User: The target is a flavodoxin-like domain-containing protein from Thermotogota.

Target sequence: MKKALVVFYSMDDGTRAIAEKIASAIKADVLRLATISKAEKIYYQHAESPDRVDDLEVPNGETRYIWGVESVDMKEIPDLENFELDPAKYDLVIIGTPVWSLSYAPPLNSFFNKVSLEGKKVAFFCTHEGMIGNTFEAMEKKLGSSMVIDAIDFQNVSMNLEPSLKKAQDWAKSLITKI

Starting nanobody, numbered sequentially: EVQLLESGGGLVQAGDSLRLSCAASGRTDSIKSMGWFRQAPGKEREFVAAIYLRWGIAYYADSVKGRFTISRDNAKNTVYLQMNSLKPEDTAIYYCAARVDPDFSYYYYPSNYDYWGQGTQVTVSS

In silico complex, binder last:
Amino acid sequence: MKKALVVFYSMDDGTRAIAEKIASAIKADVLRLATISKAEKIYYQHAESPDRVDDLEVPNGETRYIWGVESVDMKEIPDLENFELDPAKYDLVIIGTPVWSLSYAPPLNSFFNKVSLEGKKVAFFCTHEGMIGNTFEAMEKKLGSSMVIDAIDFQNVSMNLEPSLKKAQDWAKSLITKI
Amino acid sequence: EVQLLESGGGLVQAGDSLRLSCAASGRTDSIKSMGWFRQAPGKEREFVAAIYLRWGIAYYADSVKGRFTISRDNAKNTVYLQMNSLKPEDTAIYYCAARVDPDFSYYYYPSNYDYWGQGTQVTVSS
């Protein structure tokens, strides 16, 4: 019996749509990472989908992603809403993120600190507007000895929804053949 | 220090297929991404395709999307460009290029690539 889990963070609809298609395609469980951060609360209250802004480097050398409201500290480890799922009990863990500042979104820092996927098969996906940067390398570094079996990107999902969903479905089915 | 060697160019007719190869040697463990650019006479070098070597993620210029496929064989440190349904406007010198550390760069700008091959001619006759 092989079970899959899709873990993701999504501030808007793009990464969520991909994650949900992947999960439905292979009947995976879903874990959406949700933060308690006030910045996300303000974003949802004042803007549906603000225009993306190129990354902004700050004087102290940290790169911050500005998304319409306040800058995001890429090294932040935000508190997550509780979840009861144990990712370590799955045969395959698929981890999804938007690309922020050419890397993965900070709520995944919190996820990586909270769980161990040692010895697990892992796959990555990301959503972006033109560049993936070092996103997958940074995620892999956080996982240590896990087995990353594949990675895939989705560019401009909001403007290419149906082709993106088709790509996600096909990719998800291909992953099952590798576990 | 990285060296790139292209091969597989030639003269073909419109509608034909051709496969280019680019073999990397030297400090290949530092290469994160490789790509193909082309330059027709009197024109600027333009992006064709790029691939992230570890993950196999590929990008294409709109003019070749659906006809060209970039792929890699990491065991051989080689990337390939399969060119199908060739048109006379695909005639150019095709250059292989490699990026070592593409943290904040766009894959479609030639200035963001650290190493270049000498090029291979592709000529597509009507």

Every structure and effect on binding here is computed, not measured.

The first mutant carries W55→F + D101→E + Y106→G in the binder's CDR2 and CDR3. Is binding predicted to suffer?

Reply: Yes, predicted binding is impaired. Neither design can be placed reliably on the target, so contacts offer no explanation.

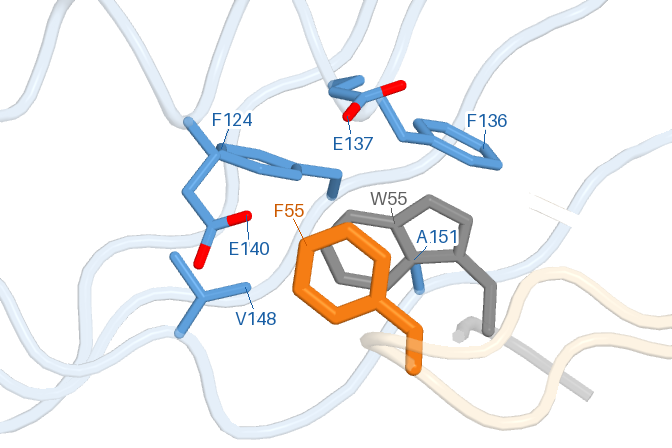
Binder edit W55→F, old side chain gray and new orange, with target residues including F136 and E140 in blue. These views use one predicted model apiece and draw its polar contacts as dashes; the text counts only contacts that most of the models share.

User: Is W55→Y alone expected to bind more strongly than the starting design?

Reply: No, it is predicted to be weaker, and its placement is still uncertain.

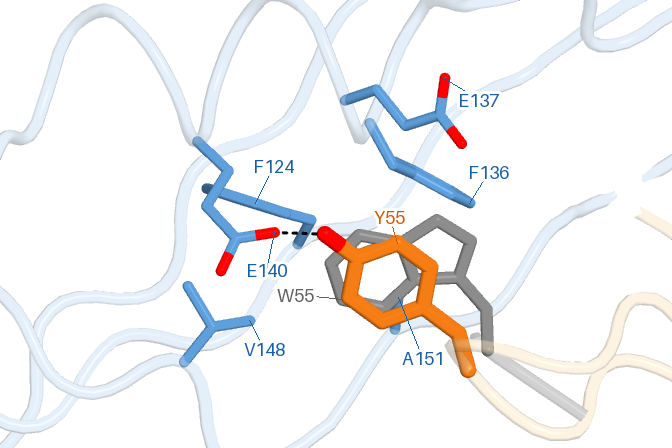
Binder edit W55→Y with target F136, E140 and V148.

User: Does W55→L + Y106→S weaken the modelled interaction?

Reply: Yes, it weakens the predicted interaction, again without a dependable structure. The starting design remains the current lead.

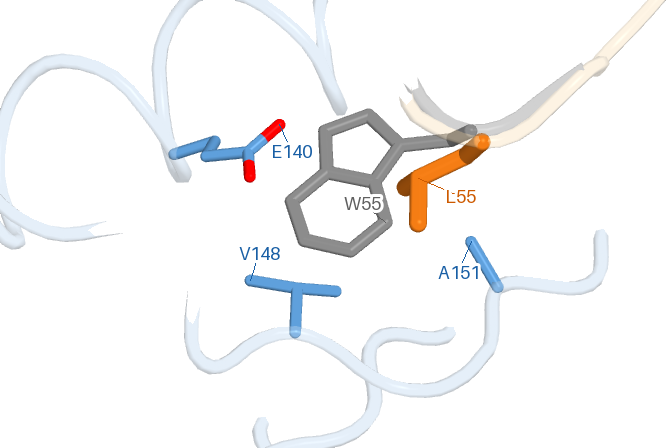
Binder edit W55→L with target E140, V148 and A151, the old binder overlaid on the new pose.

User: Were the binder to carry P102→A, at a CDR3 proline whose contacts are unknown, how would it fare?

Reply: Likely far better, and it becomes the current lead. The binder now takes a defined position, with its A102 against target helix residue E137. Removing proline's ring may let the loop adopt a shape that fits.

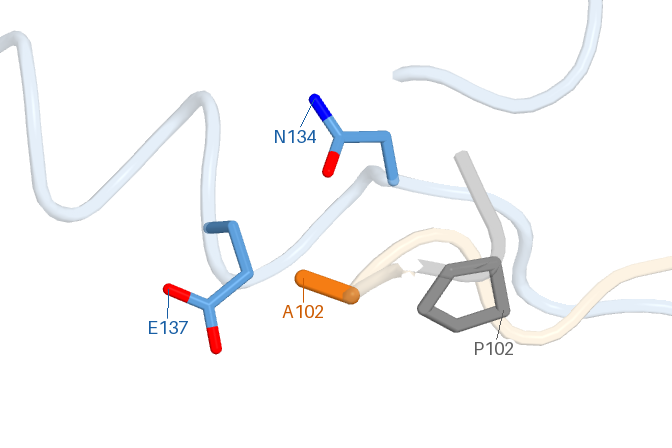
Binder edit P102→A with target N134 and E137, the old binder overlaid on the new pose.

User: Next is W55→Y + D101→S + Y109→L. Binder W55 rests against target V148, D150 and A151; the other two make no lasting contact. How does it stack up against the current lead?

Reply: Ahead in predicted binding, so all three edits carry forward. Y55 keeps those neighbors, adds target F136 and hydrogen-bonds to target E140. Binder R54 gains hydrogen bonds to the target backbone at S145 and V148, while binder Y52 loses one to target E137. The new hydroxyl may help, but the edits came together, and W55→Y alone hurts the starting design.

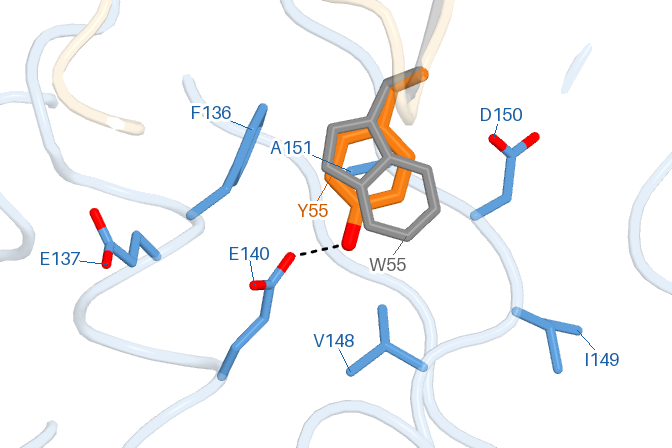
Binder edit W55→Y with target F136, E140, V148, D150 and A151.

User: Does D103→H + Y108→V impair predicted binding? Binder D103 grazes target G133 and N134, and binder Y108 leans on target M131.

Reply: Yes, predicted binding is severely impaired, and the binder has no clear placement. Histidine may fit poorly beside this target loop, though either edit could be responsible.

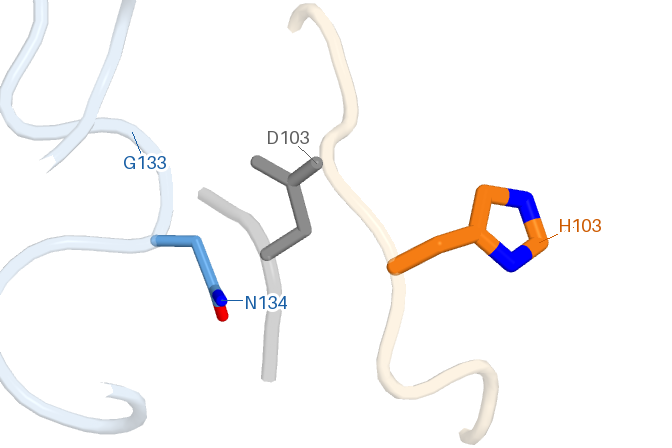
Binder edit D103→H with target G133 and N134, overlaid on the earlier pose.

User: Is I57→L + S105→N + Y107→L predicted to bind more strongly than the current lead? I57 contacts target F136, S105 brushes target L102, M131 and G133, and Y107 skims target G130 and M131.

Reply: No, it is modelled as far weaker, with no trustworthy complex. Altered branching at 57 or extra bulk at 105 could spoil a close fit.

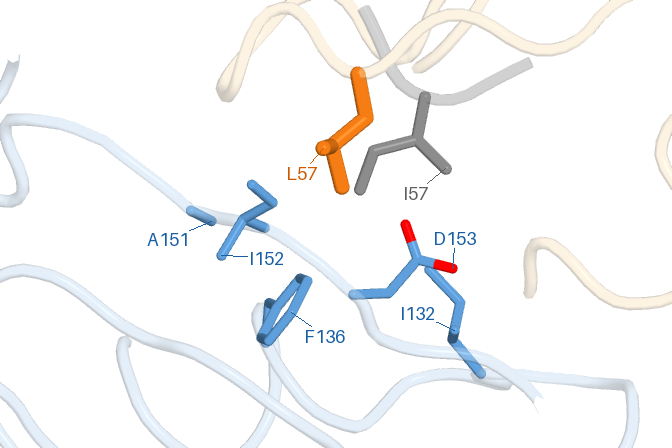
Binder edit I57→L with target I132, F136 and I152.

User: Does R54→D + Y107→P weaken the computed interaction? R54 forms a salt bridge with target E140 besides its bonds to the target backbone, while Y107 only skims target G130 and M131.

Reply: Yes, the computed interaction weakens greatly, and the docking becomes uncertain. Aspartate would plausibly repel target E140, and proline may distort CDR3.

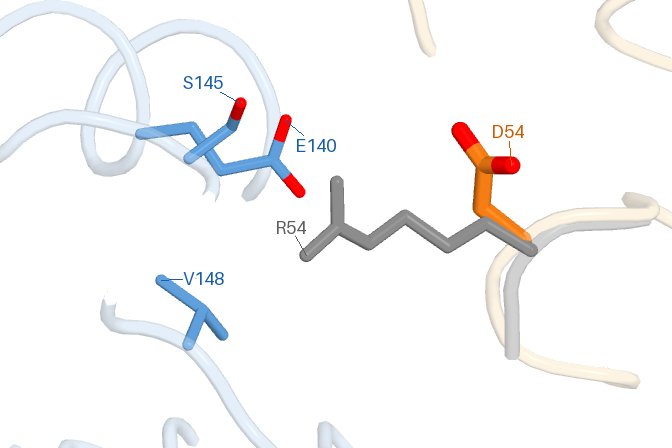
Binder edit R54→D with target E140, S145 and V148, overlaid on the earlier pose.

User: How would the binder fare with R54→S + Y55→V + S105→W? R54 and Y55 both bond to target E140, and S105 lightly meets the target loop around M131.

Reply: Likely far worse than the current lead, with no settled position. The shorter side chains probably cannot reach target E140, and tryptophan may crowd the loop.

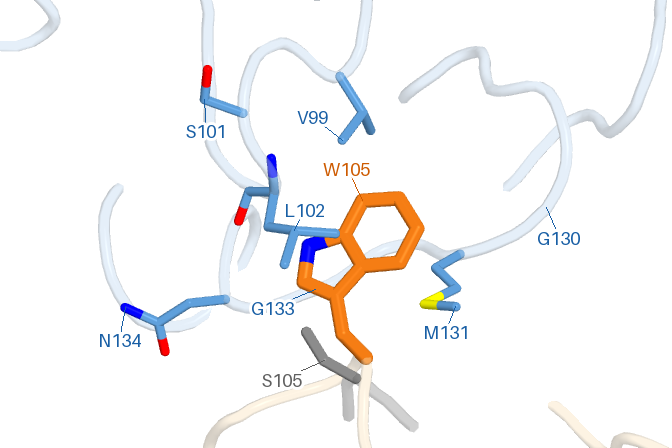
Binder edit S105→W with target L102, M131 and G133, overlaid on the earlier pose.

User: R54→L + I57→H replaces the binder's partners for target E140 and F136. How does it compare with the current lead?

Reply: Far behind in predicted binding, and its contacts cannot be assigned. Leucine cannot form a salt bridge, and polar histidine may suit target F136 less than isoleucine does.

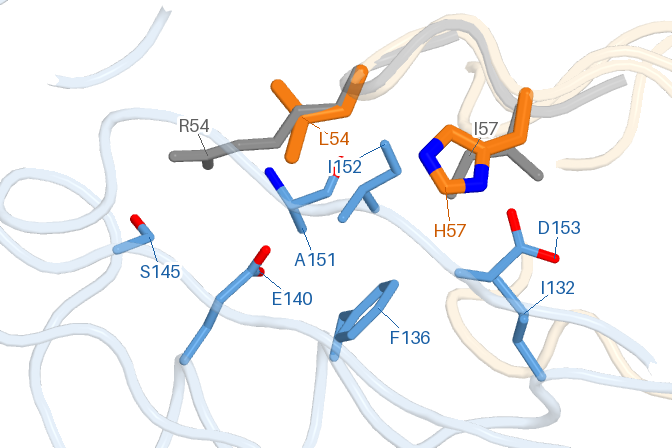
Binder edits R54→L + I57→H with target F136, E140 and I152, overlaid on the earlier pose.

User: Does Y107→I + Y108→H impair predicted binding? Y107 just reaches target G130 and M131, and Y108 lies against that methionine.

Reply: No, predicted binding improves, making this the current lead. Neither new residue keeps steady contact with the target. Instead, binder Y52 meets target F136, binder I57 reaches target I132, and the backbone of binder D103 hydrogen-bonds to target N134. Replacing the bulky tyrosines may let the binder settle closer, though neither edit can be credited alone.

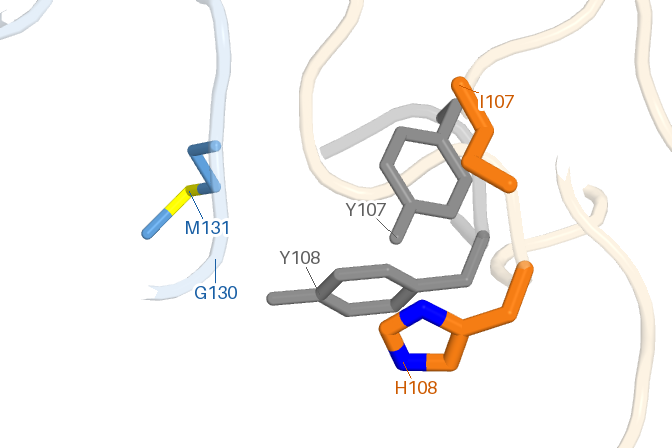
Binder edits Y107→I + Y108→H with target G130 and M131.

User: Is Y106→H + H108→D expected to bind more strongly than the current lead? Y106 sits against target M131, while H108 has no regular partner.

Reply: No, it is predicted to be weaker. H106 still meets target M131 and D108 makes no steady contact, so the contacts leave the drop unexplained.

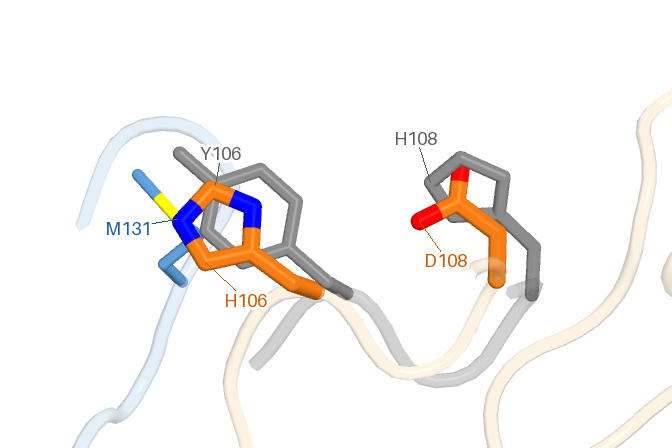
Binder edits Y106→H + H108→D with target M131.

User: Does R54→K + F104→Y + Y106→L weaken the modelled interaction? R54 holds target E140, S145 and V148. F104 covers target I132 and shares a backbone hydrogen bond with target G133, and Y106 contacts target M131.

Reply: Yes, the modelled interaction weakens sharply, leaving no reliable arrangement. Lysine keeps the charge but may not reproduce arginine's spread of hydrogen bonds. An added hydroxyl at 104 or a lost ring at 106 could also contribute.

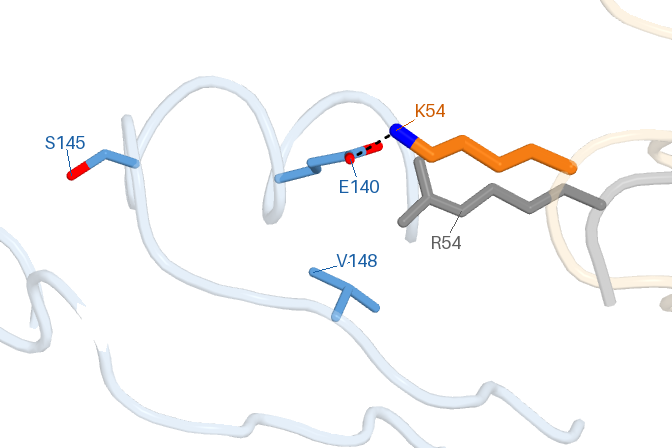
Binder edit R54→K with target E140, S145 and V148.

User: Were the binder to carry D103→Y, how would it fare? D103 nestles against target G133 and N134, bonding to the latter through its own backbone.

Reply: Likely far worse than the current lead. This edit alone leaves the binder without a clear position. An aromatic ring may be too large here, which also fits the earlier histidine mutant, or aspartate may help shape CDR3.

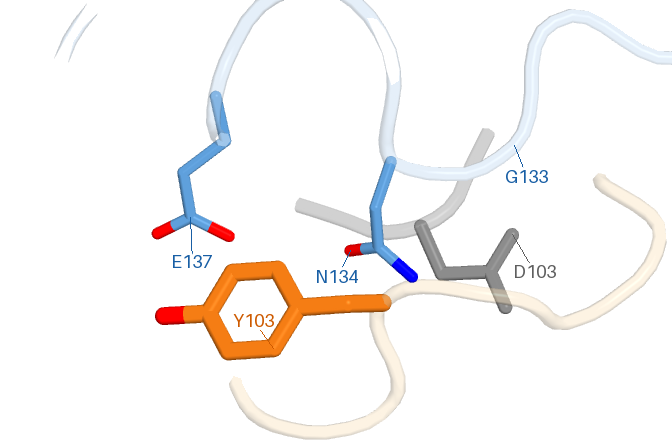
Binder edit D103→Y with target G133, N134 and E137, overlaid on the earlier pose.

User: How does Y106→H alone, changing the ring that lies on target M131, stack up against the current lead?

Reply: Behind it in predicted binding. H106 keeps that contact, but binder D103 slips away from target G133. Tyrosine's larger, less polar ring probably suits methionine better, which may also account for the earlier mutant containing H106.

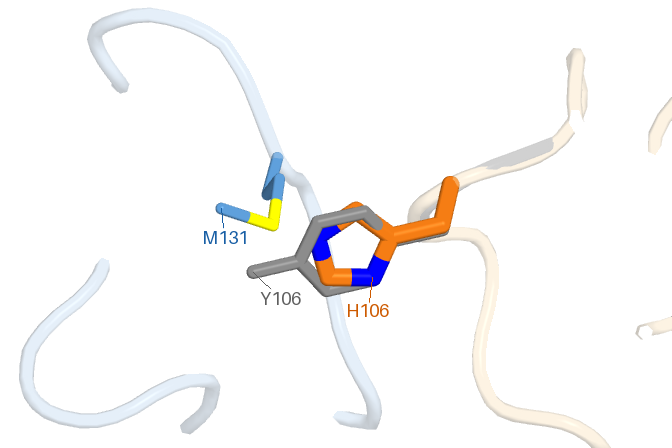
Binder edit Y106→H with target M131.

User: Does Y55→W + V100→G + S105→G impair predicted binding? Y55 lies against target F136, V148, D150 and A151 and bonds to E140. V100 has no steady contact, while S105 touches target M131 and hydrogen-bonds to the target backbone at G133.

Reply: Yes, predicted binding is heavily impaired, and no dependable complex emerges. Tryptophan lacks tyrosine's hydroxyl, and the glycines may loosen CDR3; their effects cannot be separated.

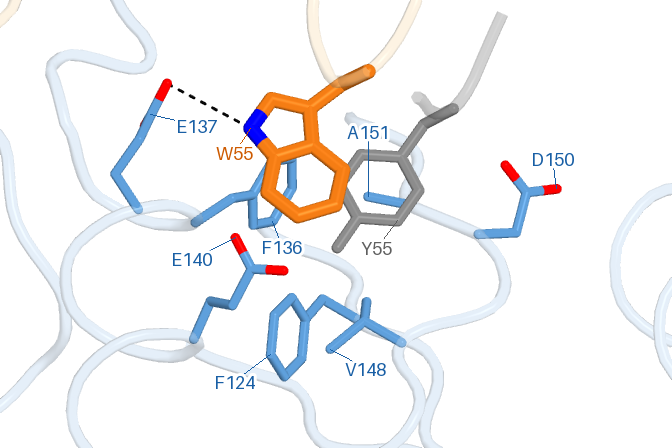
Binder edit Y55→W with target F136, E140 and V148.

User: Which design is best overall, and what does this target want from a binder?

Reply: The best carries W55→Y + D101→S + P102→A + Y107→I + Y108→H + Y109→L. It is predicted to bind far better than the start, with a confidently modelled interface.

Final sequence: EVQLLESGGGLVQAGDSLRLSCAASGRTDSIKSMGWFRQAPGKEREFVAAIYLRYGIAYYADSVKGRFTISRDNAKNTVYLQMNSLKPEDTAIYYCAARVSADFSYIHLPSNYDYWGQGTQVTVSS

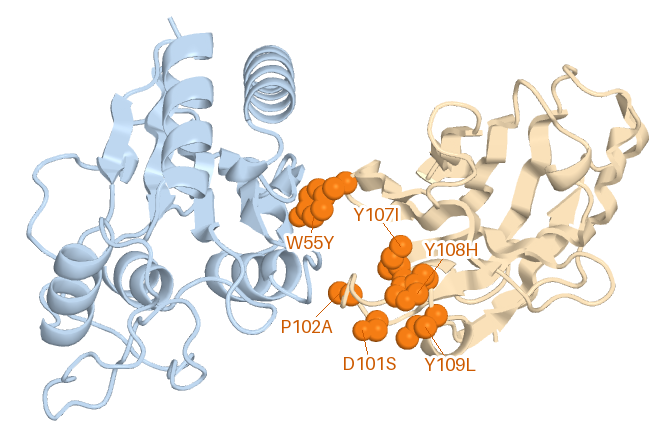
The final complex, with the target pale blue, the binder pale orange and side chains changed from the start as orange spheres.

In CDR2, the predictions favor arginine at 54 and tyrosine at 55, both engaging target E140, with the arginine also bonding to the target backbone. Aromatic Y52 and hydrophobic, branched I57 of the binder cover target F136. Binder Y59, never edited, hydrogen-bonds to target H128 and D153.

In CDR3, they favor alanine over proline at 102, beside target E137, followed by a stretch that tracks the target loop from M131 to N134. Compact binder residues D103 and S105 supply hydrogen bonds, while aromatic F104 and Y106 cover target I132 and M131. Binder positions 107 and 108 need no steady contact.

The predictions argue most directly against binder P102, Y103 and H106. Replacing binder R54, I57, F104 or S105 also looks risky, even conservatively, although that evidence comes only from mutants with several edits.